Mutations in a minibinder designed against 3-isopropylmalate dehydratase

The target was 3-isopropylmalate dehydratase from Pseudomonadota, an enzyme of leucine biosynthesis; the sequence used may represent a single domain. The site was largely helical, with a hydrophobic patch adjoining a more polar, arginine-bearing surface. All structures and outcomes described here were predicted by computation, and binding was never measured.

Target sequence: MTLALQLAGRVMTVGDDISTDLIYPARYMPLRAPQEQAAHVLEGLGEAANAQARSSAVLAAGWNFGCGSSREQAATALRHAGVRLVVARSFARLFFRNCINTGLPVIESEALADRLLAGEEVAVDLEAGIARMASGELRFAPLPEPLLDILRHGGLLGHLRGQAA

Starting binder: SKKEKKEKIIKFLLKLAKALLKWLRLQLPGMTDEEKVEFIREFYKDAGVDFGEDLSAEIIKNSSEEEFVDYVKDNFDVLNQ

Structure prediction before any mutation:
């Protein structure tokens, strides 16, 4: 078990239909360094959201988080801004995959998302599928072990390089 | 050795194939079969595995886990790069 899979911290909230362009605007696509990309996270929602994302460990969202065009840089920007976990009522399918492949843990759960959207703080054990809040504990289905392994290695490419080493 | 490294990558990607098939069938009820195809295709694209047009909803819907692993073996392209 690594620290990457036990996740806690300040929660920020966003709404429904947060597109990849809102998460990481297309004008920043030429940026290559992850920390430069992270500086612009959630800039599509304005300066306050950008600042919150850069000081929050958990992002809670409503429906269809990561919709719009496929943009791995949106997941990278979130992760390198310090977001360690995204919980949403639902994700766009390709964005969910992009998060895992780039090493950003994700939970799709209406019950958990609703608690966090209501303002609760959380500590998550992603391996055990347990979320702990002041209001109580929620269980969720953990990701299959190969996907957890990808997250432990910081993404698919990091995992494949670890296998090759 | 280079051969040993490729064998480890292949083994993981085949284990991943089995896990993804099982997981997508059980955990994401809002996905259509076509969306499951695209999820798998794009997931493996980052690893250099290109299933092309031959990966279909019929394969995802109807294959046993073993049949799907064999399908991935037959289409596994990472050794050719």
């Amino acid at each position: 078990m690594t620290l990457a899979l036990q996740l806690a911290g300040r929660v920020m909230t966003v709404g429904d239909d947060i597109s990849t362009d809102l998460i990481y605007p297309a004008r920043y696509m030429p940026l290559r360094a992850p920390q430069e990309q992270a500086a612009h996270v959630l800039e599509g929602l304005g300066e306050a959201a950008n600042a919150q994302a850069r000081s929050s460990a958990v992002l809670a969202a409503g429906w269809n988080f990561g919709c719009g065009s496929s943009r791995e840089q949106a997941a990278t920007a979130l992760r390198h801004a310090g977001v360690r976990l995204v919980v949403a009522r639902s994700f766009a399918r390709l964005f969910f995959r992009n998060c895992i492949n780039t090493g950003l843990p994700v939970i799709e759960s209406e019950a958990l998302a609703d608690r966090l959207l209501a303002g609760e703080e959380v500590a998550v054990d992603l391996e055990a599928g347990i979320a702990r809040m002041a209001s109580g504990e929620l269980r969720f289905a953990p990701l299959p072990e190969p996907l957890l392994d990808i997250l432990r290695h910081g993404g698919l490419l990091g995992h494949l390089r670890g296998q090759a080493a | 050795s280079k051969k040993e490294k490729k064998e480890k990558i292949i083994k993981f990607l085949l284990k991943l194939a089995k896990a993804l098939l099982k997981w997508l069938r059980l955990q994401l009820p809002g996905m259509t079969d076509e969306e499951k195809v695209e999820f798998i295709r794009e997931f493996y694209k980052d690893a250099g595995v290109d299933f092309g047009e031959d990966l279909s909803a019929e394969i995802i819907k109807n294959s046993s886990e073993e049949e799907f692993v064999d399908y991935v073996k037959d289409n596994f392209d990472v050794l050719n790069q």

Initially, binder helix 1 laid F12, L16, A19, L20 and W23 along the patch around target P144, P146, L147 and I150. Helix 2 presented E35, F39, E42, F43 and D46 to the target helix bearing R93, R97 and N101. All mutations below were in the binder.

1. With I9→N and E35→K, the design ranked better than the start. In helix 1, I9 had only grazed target L160 and A164, whereas N9 packed against L160. In helix 2, K35 gave up the salt bridge to target R93 and found no stable partner, so that bridge was evidently dispensable here. Binder L16 gained contact with target I150, and a hydrogen bond from binder D46 to target N101 gave way to one from the F43 backbone. Both mutations were carried forward, their separate effects unknown.

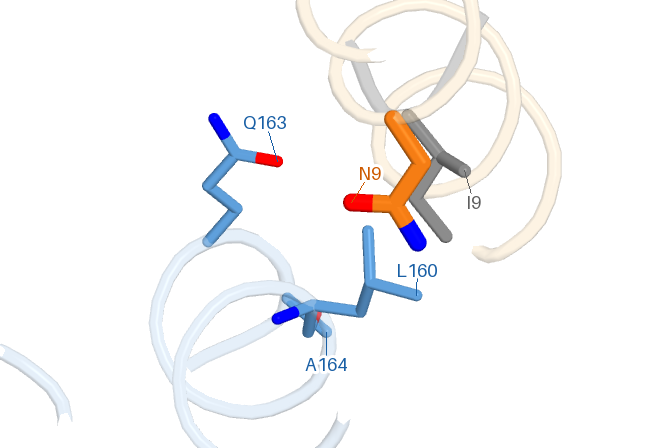
I9→N near target L160, Q163 and A164, with the old side chain gray, the new one orange and target residues blue. In every panel, a dashed line is a polar contact in that particular model; the description keeps to bonds found in a majority of the models.

2. F39→K and D46→G made the modelled interaction far weaker than in design 1. In helix 2, F39 had rested against target R97 while D46 formed a salt bridge to it. The variant could not be placed reliably. Adding a positive charge beside an arginine while removing its acidic partner was probably unfavorable, and glycine may also have loosened the helix.

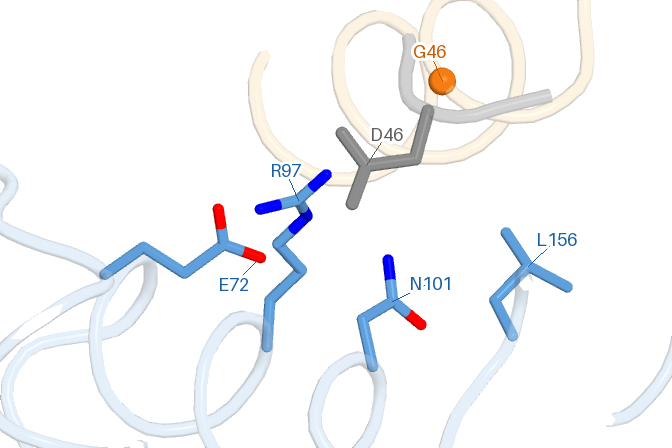
D46→G superimposed on the earlier pose, with target E72, R97, N101 and L156.

3. The design carrying W23→I and L28→Y ranked better than design 1. In helix 1, the smaller I23 retained contact with target F96 and P144 but not L143 or L147. In the following loop, L28 had lacked a steady partner, whereas Y28 lay against target R93 and hydrogen-bonded to the backbone of F91 and R93. Binder F12 and L13 also reached target L156. Tyrosine, offering both a ring and a hydroxyl, may have anchored the loop, although its effect was not isolated. This became the best design so far.

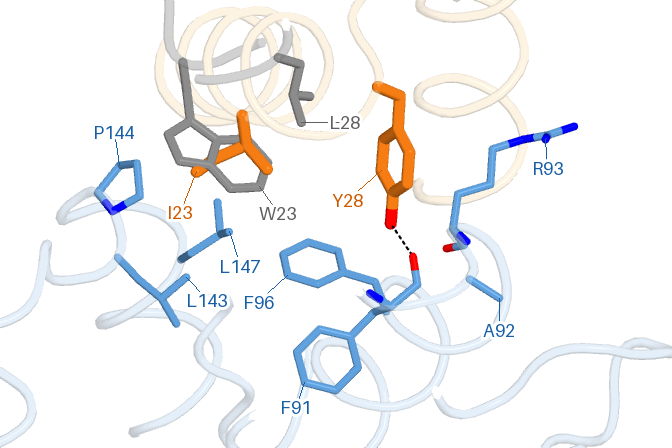
W23→I and L28→Y with target F91, A92, R93, F96, L143, P144 and L147.

4. After K5→A and E42→M, the design ranked far worse than design 3. Early in helix 1, A5 touched target A164 in place of the lysine's hydrogen bond to the target R161 backbone. M42 in helix 2, like the glutamate before it, only brushed target R97. Binder L13 and A47 lost their respective contacts with target L156 and L157, but these modest changes did not clearly explain so large a decline.

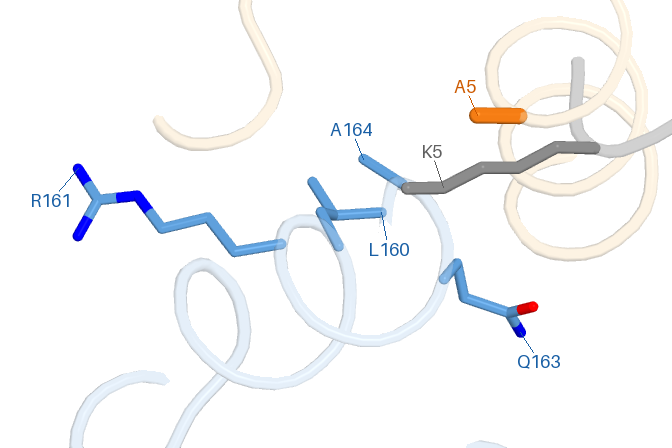
K5→A with target L160, R161, Q163 and A164.

5. F12→D and F43→N greatly weakened the modelled interaction, leaving no dependable pose. In design 3, F12 in helix 1 had contacted target P146, D149, I150, L156 and H159, while F43 in helix 2 met target R97, I100, N101, I150 and L156. The rings thus converged on the same hydrophobic residues. Small polar replacements presumably left these poorly covered, and D12 may have been repelled by target D149.

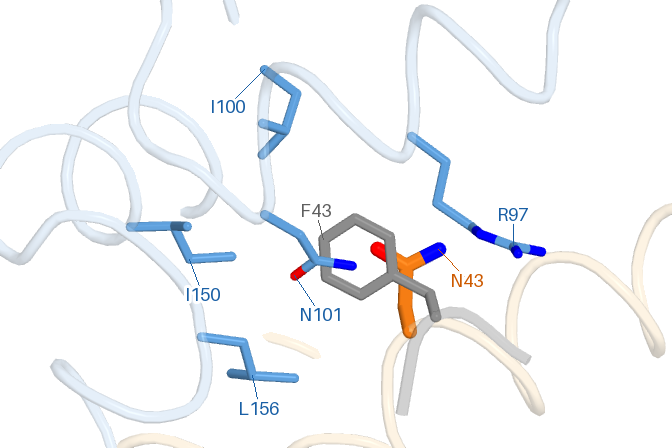
F43→N overlaid on the earlier pose, with target R97, I100, N101, I150 and L156.

6. Combining L13→T and L16→S in helix 1 gave a design that ranked far worse than the best so far. Both leucines had touched target L156, and L16 also reached target P146, L147 and I150. The new arrangement was uncertain, but short hydroxyl-bearing side chains would be expected to fill this nonpolar space poorly and to support a helix less well.

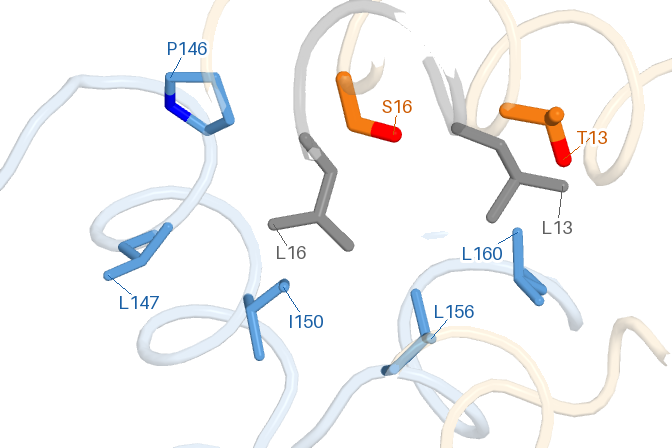
L13→T and L16→S on the earlier pose, with target P146, L147, I150, L156 and L160.

7. With K5→R and E42→V, the modelled interaction became much weaker than in design 3. R5 lost the hydrogen bond to the target R161 backbone and made no lasting contact, despite retaining the charge. V42 gained packing and a backbone hydrogen bond with target R97, while binder Y28 lost its bond to the target R93 backbone. These mixed changes offered no clear cause.

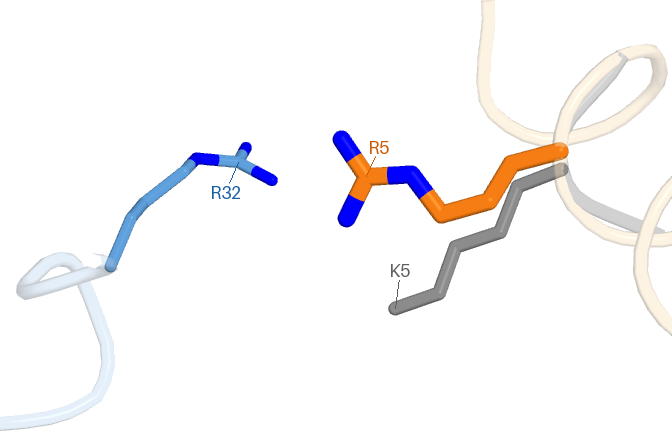
K5→R with target R32, the old binder superimposed on the new pose.

8. The F12→L and A19→L design ranked far worse than design 3, and its position on the target was unresolved. F12 had spread across the hydrophobic patch, and A19 had sat against target P144 and P146. Both sites stayed nonpolar, which suggested a problem of shape: leucine may have been too small at position 12, too bulky at 19, or both.

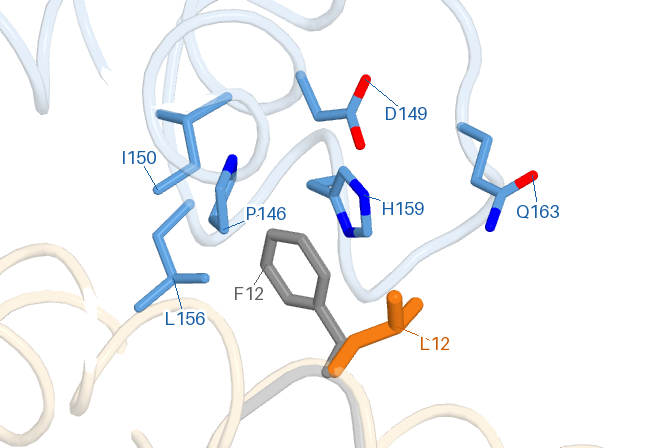
F12→L on the earlier pose, with target P146, D149, I150, L156, H159 and Q163.

9. F39→L together with D46→S left the modelled interaction far weaker. In design 3, F39 had packed against target R93 and R97, and D46 had both a salt bridge to R97 and a hydrogen bond to target N101. No reliable pose emerged. Unlike design 2, this variant added no positive residue, so losing the ring, the carboxylate or both seemed sufficient to do harm.

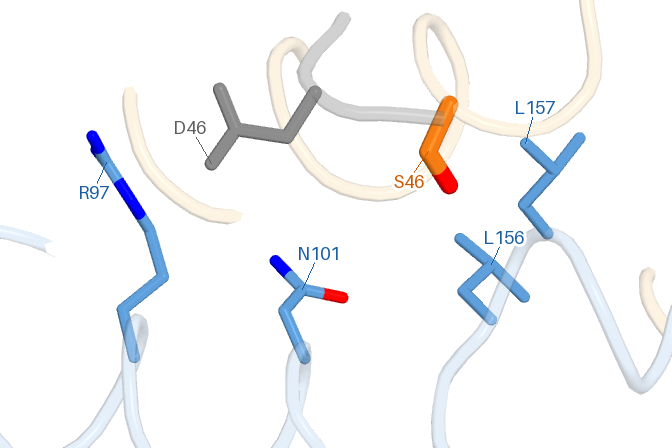
D46→S overlaid on the earlier pose, with target R97, N101, L156 and L157.

10. Introducing F43→S and D46→N produced a far worse ranking than design 3, with no trustworthy placement. Serine probably could not span the gap between target I100 and I150 as F43 had. Asparagine preserved the approximate shape of D46, but lacked the charge needed for its salt bridge to target R97.

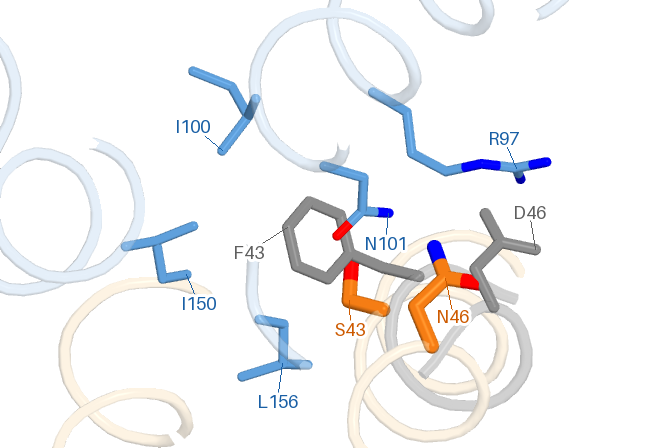
F43→S and D46→N on the earlier pose, with target R97, I100, N101, I150 and L156.

11. When L20→I was paired with D46→N, the modelled interaction was much weaker than in the best design so far. L20 in helix 1 had contacted target L147, and D46 had engaged target R97 and N101; the new contacts could not be assigned. The result fitted a need for negative charge at position 46, although the altered branching at 20 could also have been responsible.

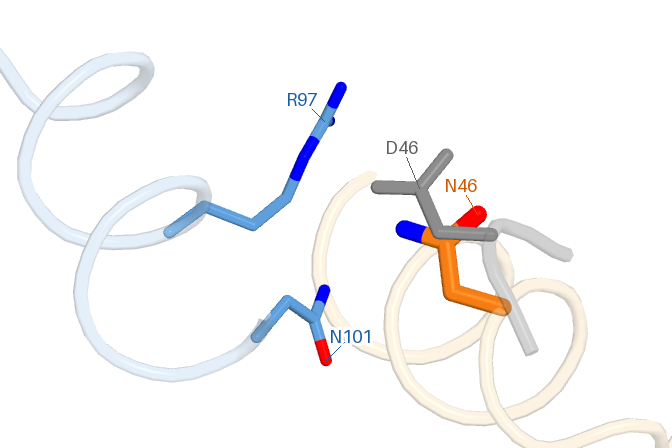
D46→N superimposed on the earlier pose, with target R97 and N101.

12. K5→E and Q27→L, at opposite ends of helix 1, ranked far worse than design 3 and gave no settled pose. K5 had hydrogen-bonded to the target R161 backbone, and Q27 to target E108. Neither new side chain could donate such a bond, and glutamate may have been poorly suited to the backbone carbonyls near the end of the target helix.

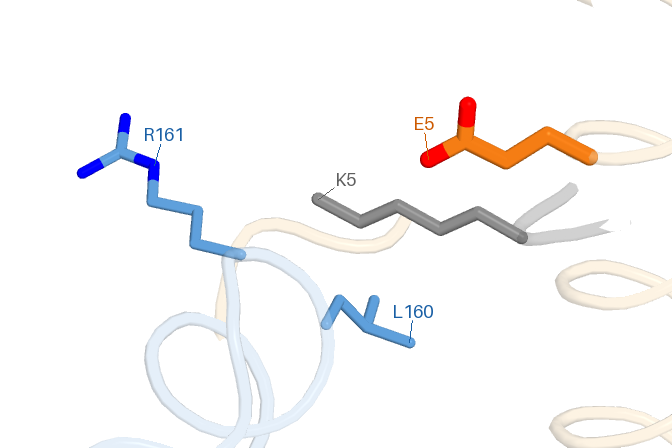
K5→E on the earlier pose, with target L160 and R161.

13. With I23→L and F43→N, the modelled interaction weakened sharply relative to design 3, and the binder could not be positioned with confidence. I23 had touched target F96 and P144, and leucine preserved its nonpolar character. Removing the F43 ring from target I100, I150 and L156 seemed the likelier cause, consistent with designs 5 and 10.

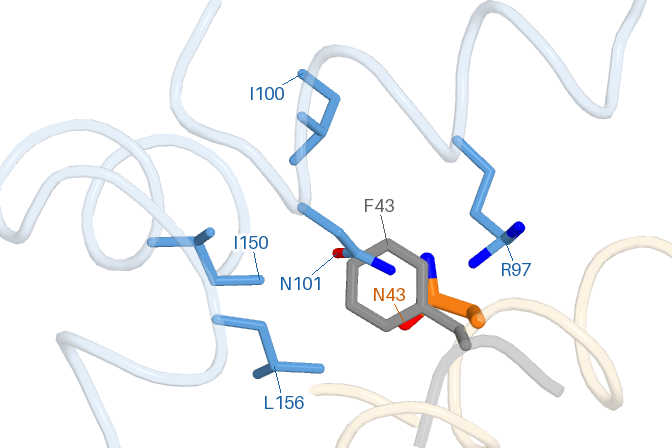
F43→N with target R97, I100, N101, I150 and L156.

14. The design bearing K5→Q and L16→I ranked worse than design 3. Q5 moved its hydrogen bond from the backbone of target R161 to that of Q163, and packed against Q163 and A164. I16 kept target I150 but lost P146, L147 and L156, while binder F12 also lost L156. Isoleucine branches closer to the backbone than leucine and may have fitted the patch less well. A new contact between binder K15 and target P146 apparently did not compensate.

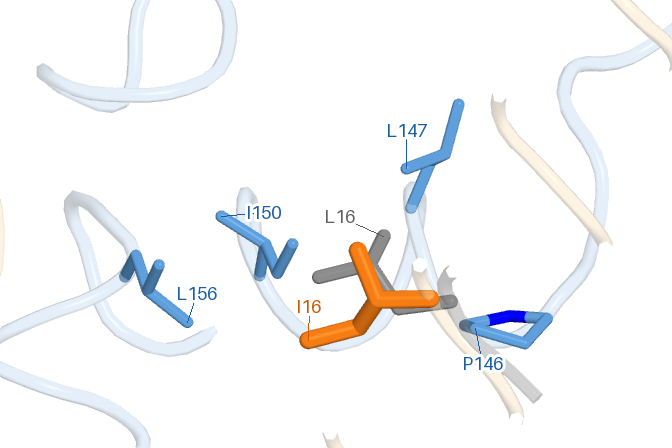
L16→I with target P146, L147, I150 and L156.

15. K5→E and F12→K resulted in a far weaker modelled interaction than design 3, without a credible pose. Lysine at position 12 would have put a charge where the ring had covered target P146, I150 and L156, probably at a cost in desolvation. As in design 12, E5 also removed the donor to the target R161 backbone.

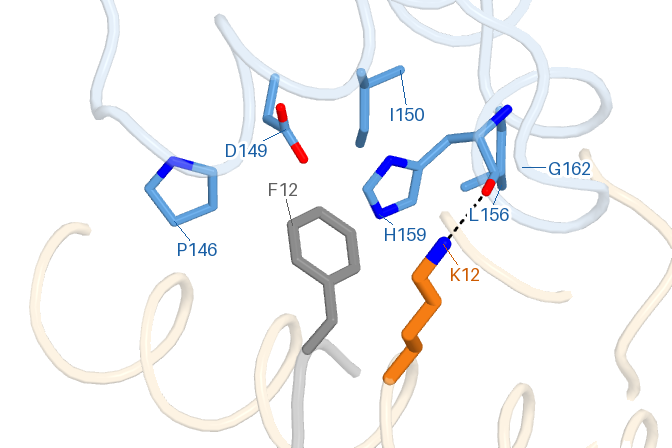
F12→K with target P146, D149, I150, L156, H159 and G162.

16. The pair L16→I and L20→V ranked far worse than the best design so far. These leucines, a helical turn apart, had shared target L147; the variant's contacts were indeterminate. The decline exceeded that of design 14, perhaps because a second β-branched residue further reduced reach and helix stability.

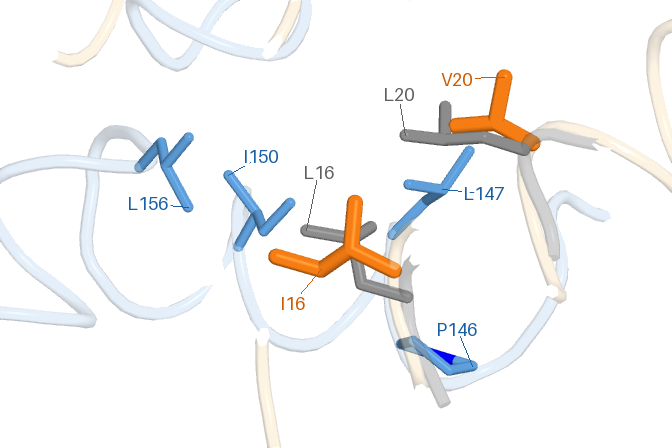
L16→I and L20→V with target P146, L147, I150 and L156.

17. Q27→M and L79→F made the modelled interaction stronger than in design 3. M27 gave up the hydrogen bond to target E108 but still packed against it, and reached target F96, which binder I23 no longer touched. Position 79, in a loop near the C terminus, had no stable target contact before or after. Flexible, nonpolar methionine against an aromatic ring was a plausible explanation, though an indirect effect of F79 could not be excluded. Both mutations were kept.

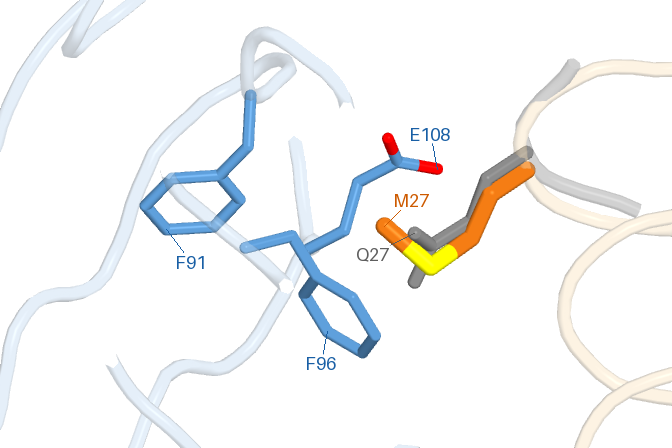
Q27→M with target F91, F96 and E108.

Design 17 was the best overall, carrying I9→N, W23→I, Q27→M, L28→Y, E35→K and L79→F. It ranked far better than the start, and its interface was predicted with confidence.

Final binder: SKKEKKEKNIKFLLKLAKALLKILRLMYPGMTDEKKVEFIREFYKDAGVDFGEDLSAEIIKNSSEEEFVDYVKDNFDVFNQ

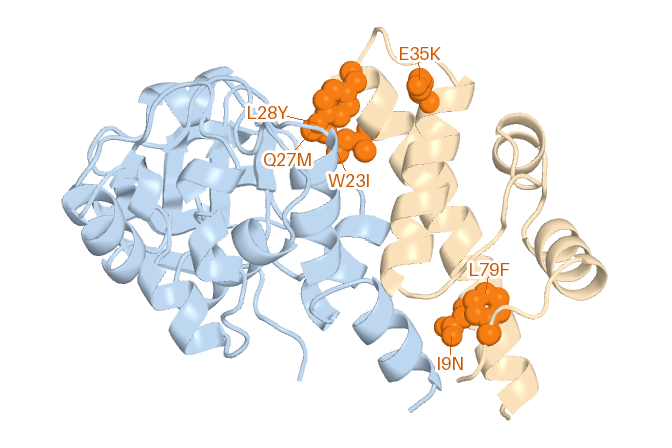
The final complex, with the target pale blue, the binder pale orange and side chains that differ from the start as orange spheres.

The predictions favored a closely fitted hydrophobic core over target P146, L147, I150 and L156: phenylalanine at binder positions 12 and 43, leucine at 13, 16 and 20, and a small residue at 19. Beside target R97, they favored an aromatic ring at 39 and a carboxylate at 46. Around this core, the preferred binder placed N9 against target L160, I23 against P144 and L147, and M27 against F96, with Y28 lying on R93 and hydrogen-bonding to the F91 backbone.

The predictions disfavored polar or charged residues in the core, β-branched replacements for its leucines, and loss of the ring or charge beside target R97. Every design that replaced binder K5 also ranked lower. Because mutations were always made in pairs, these preferences for individual positions remain inferences.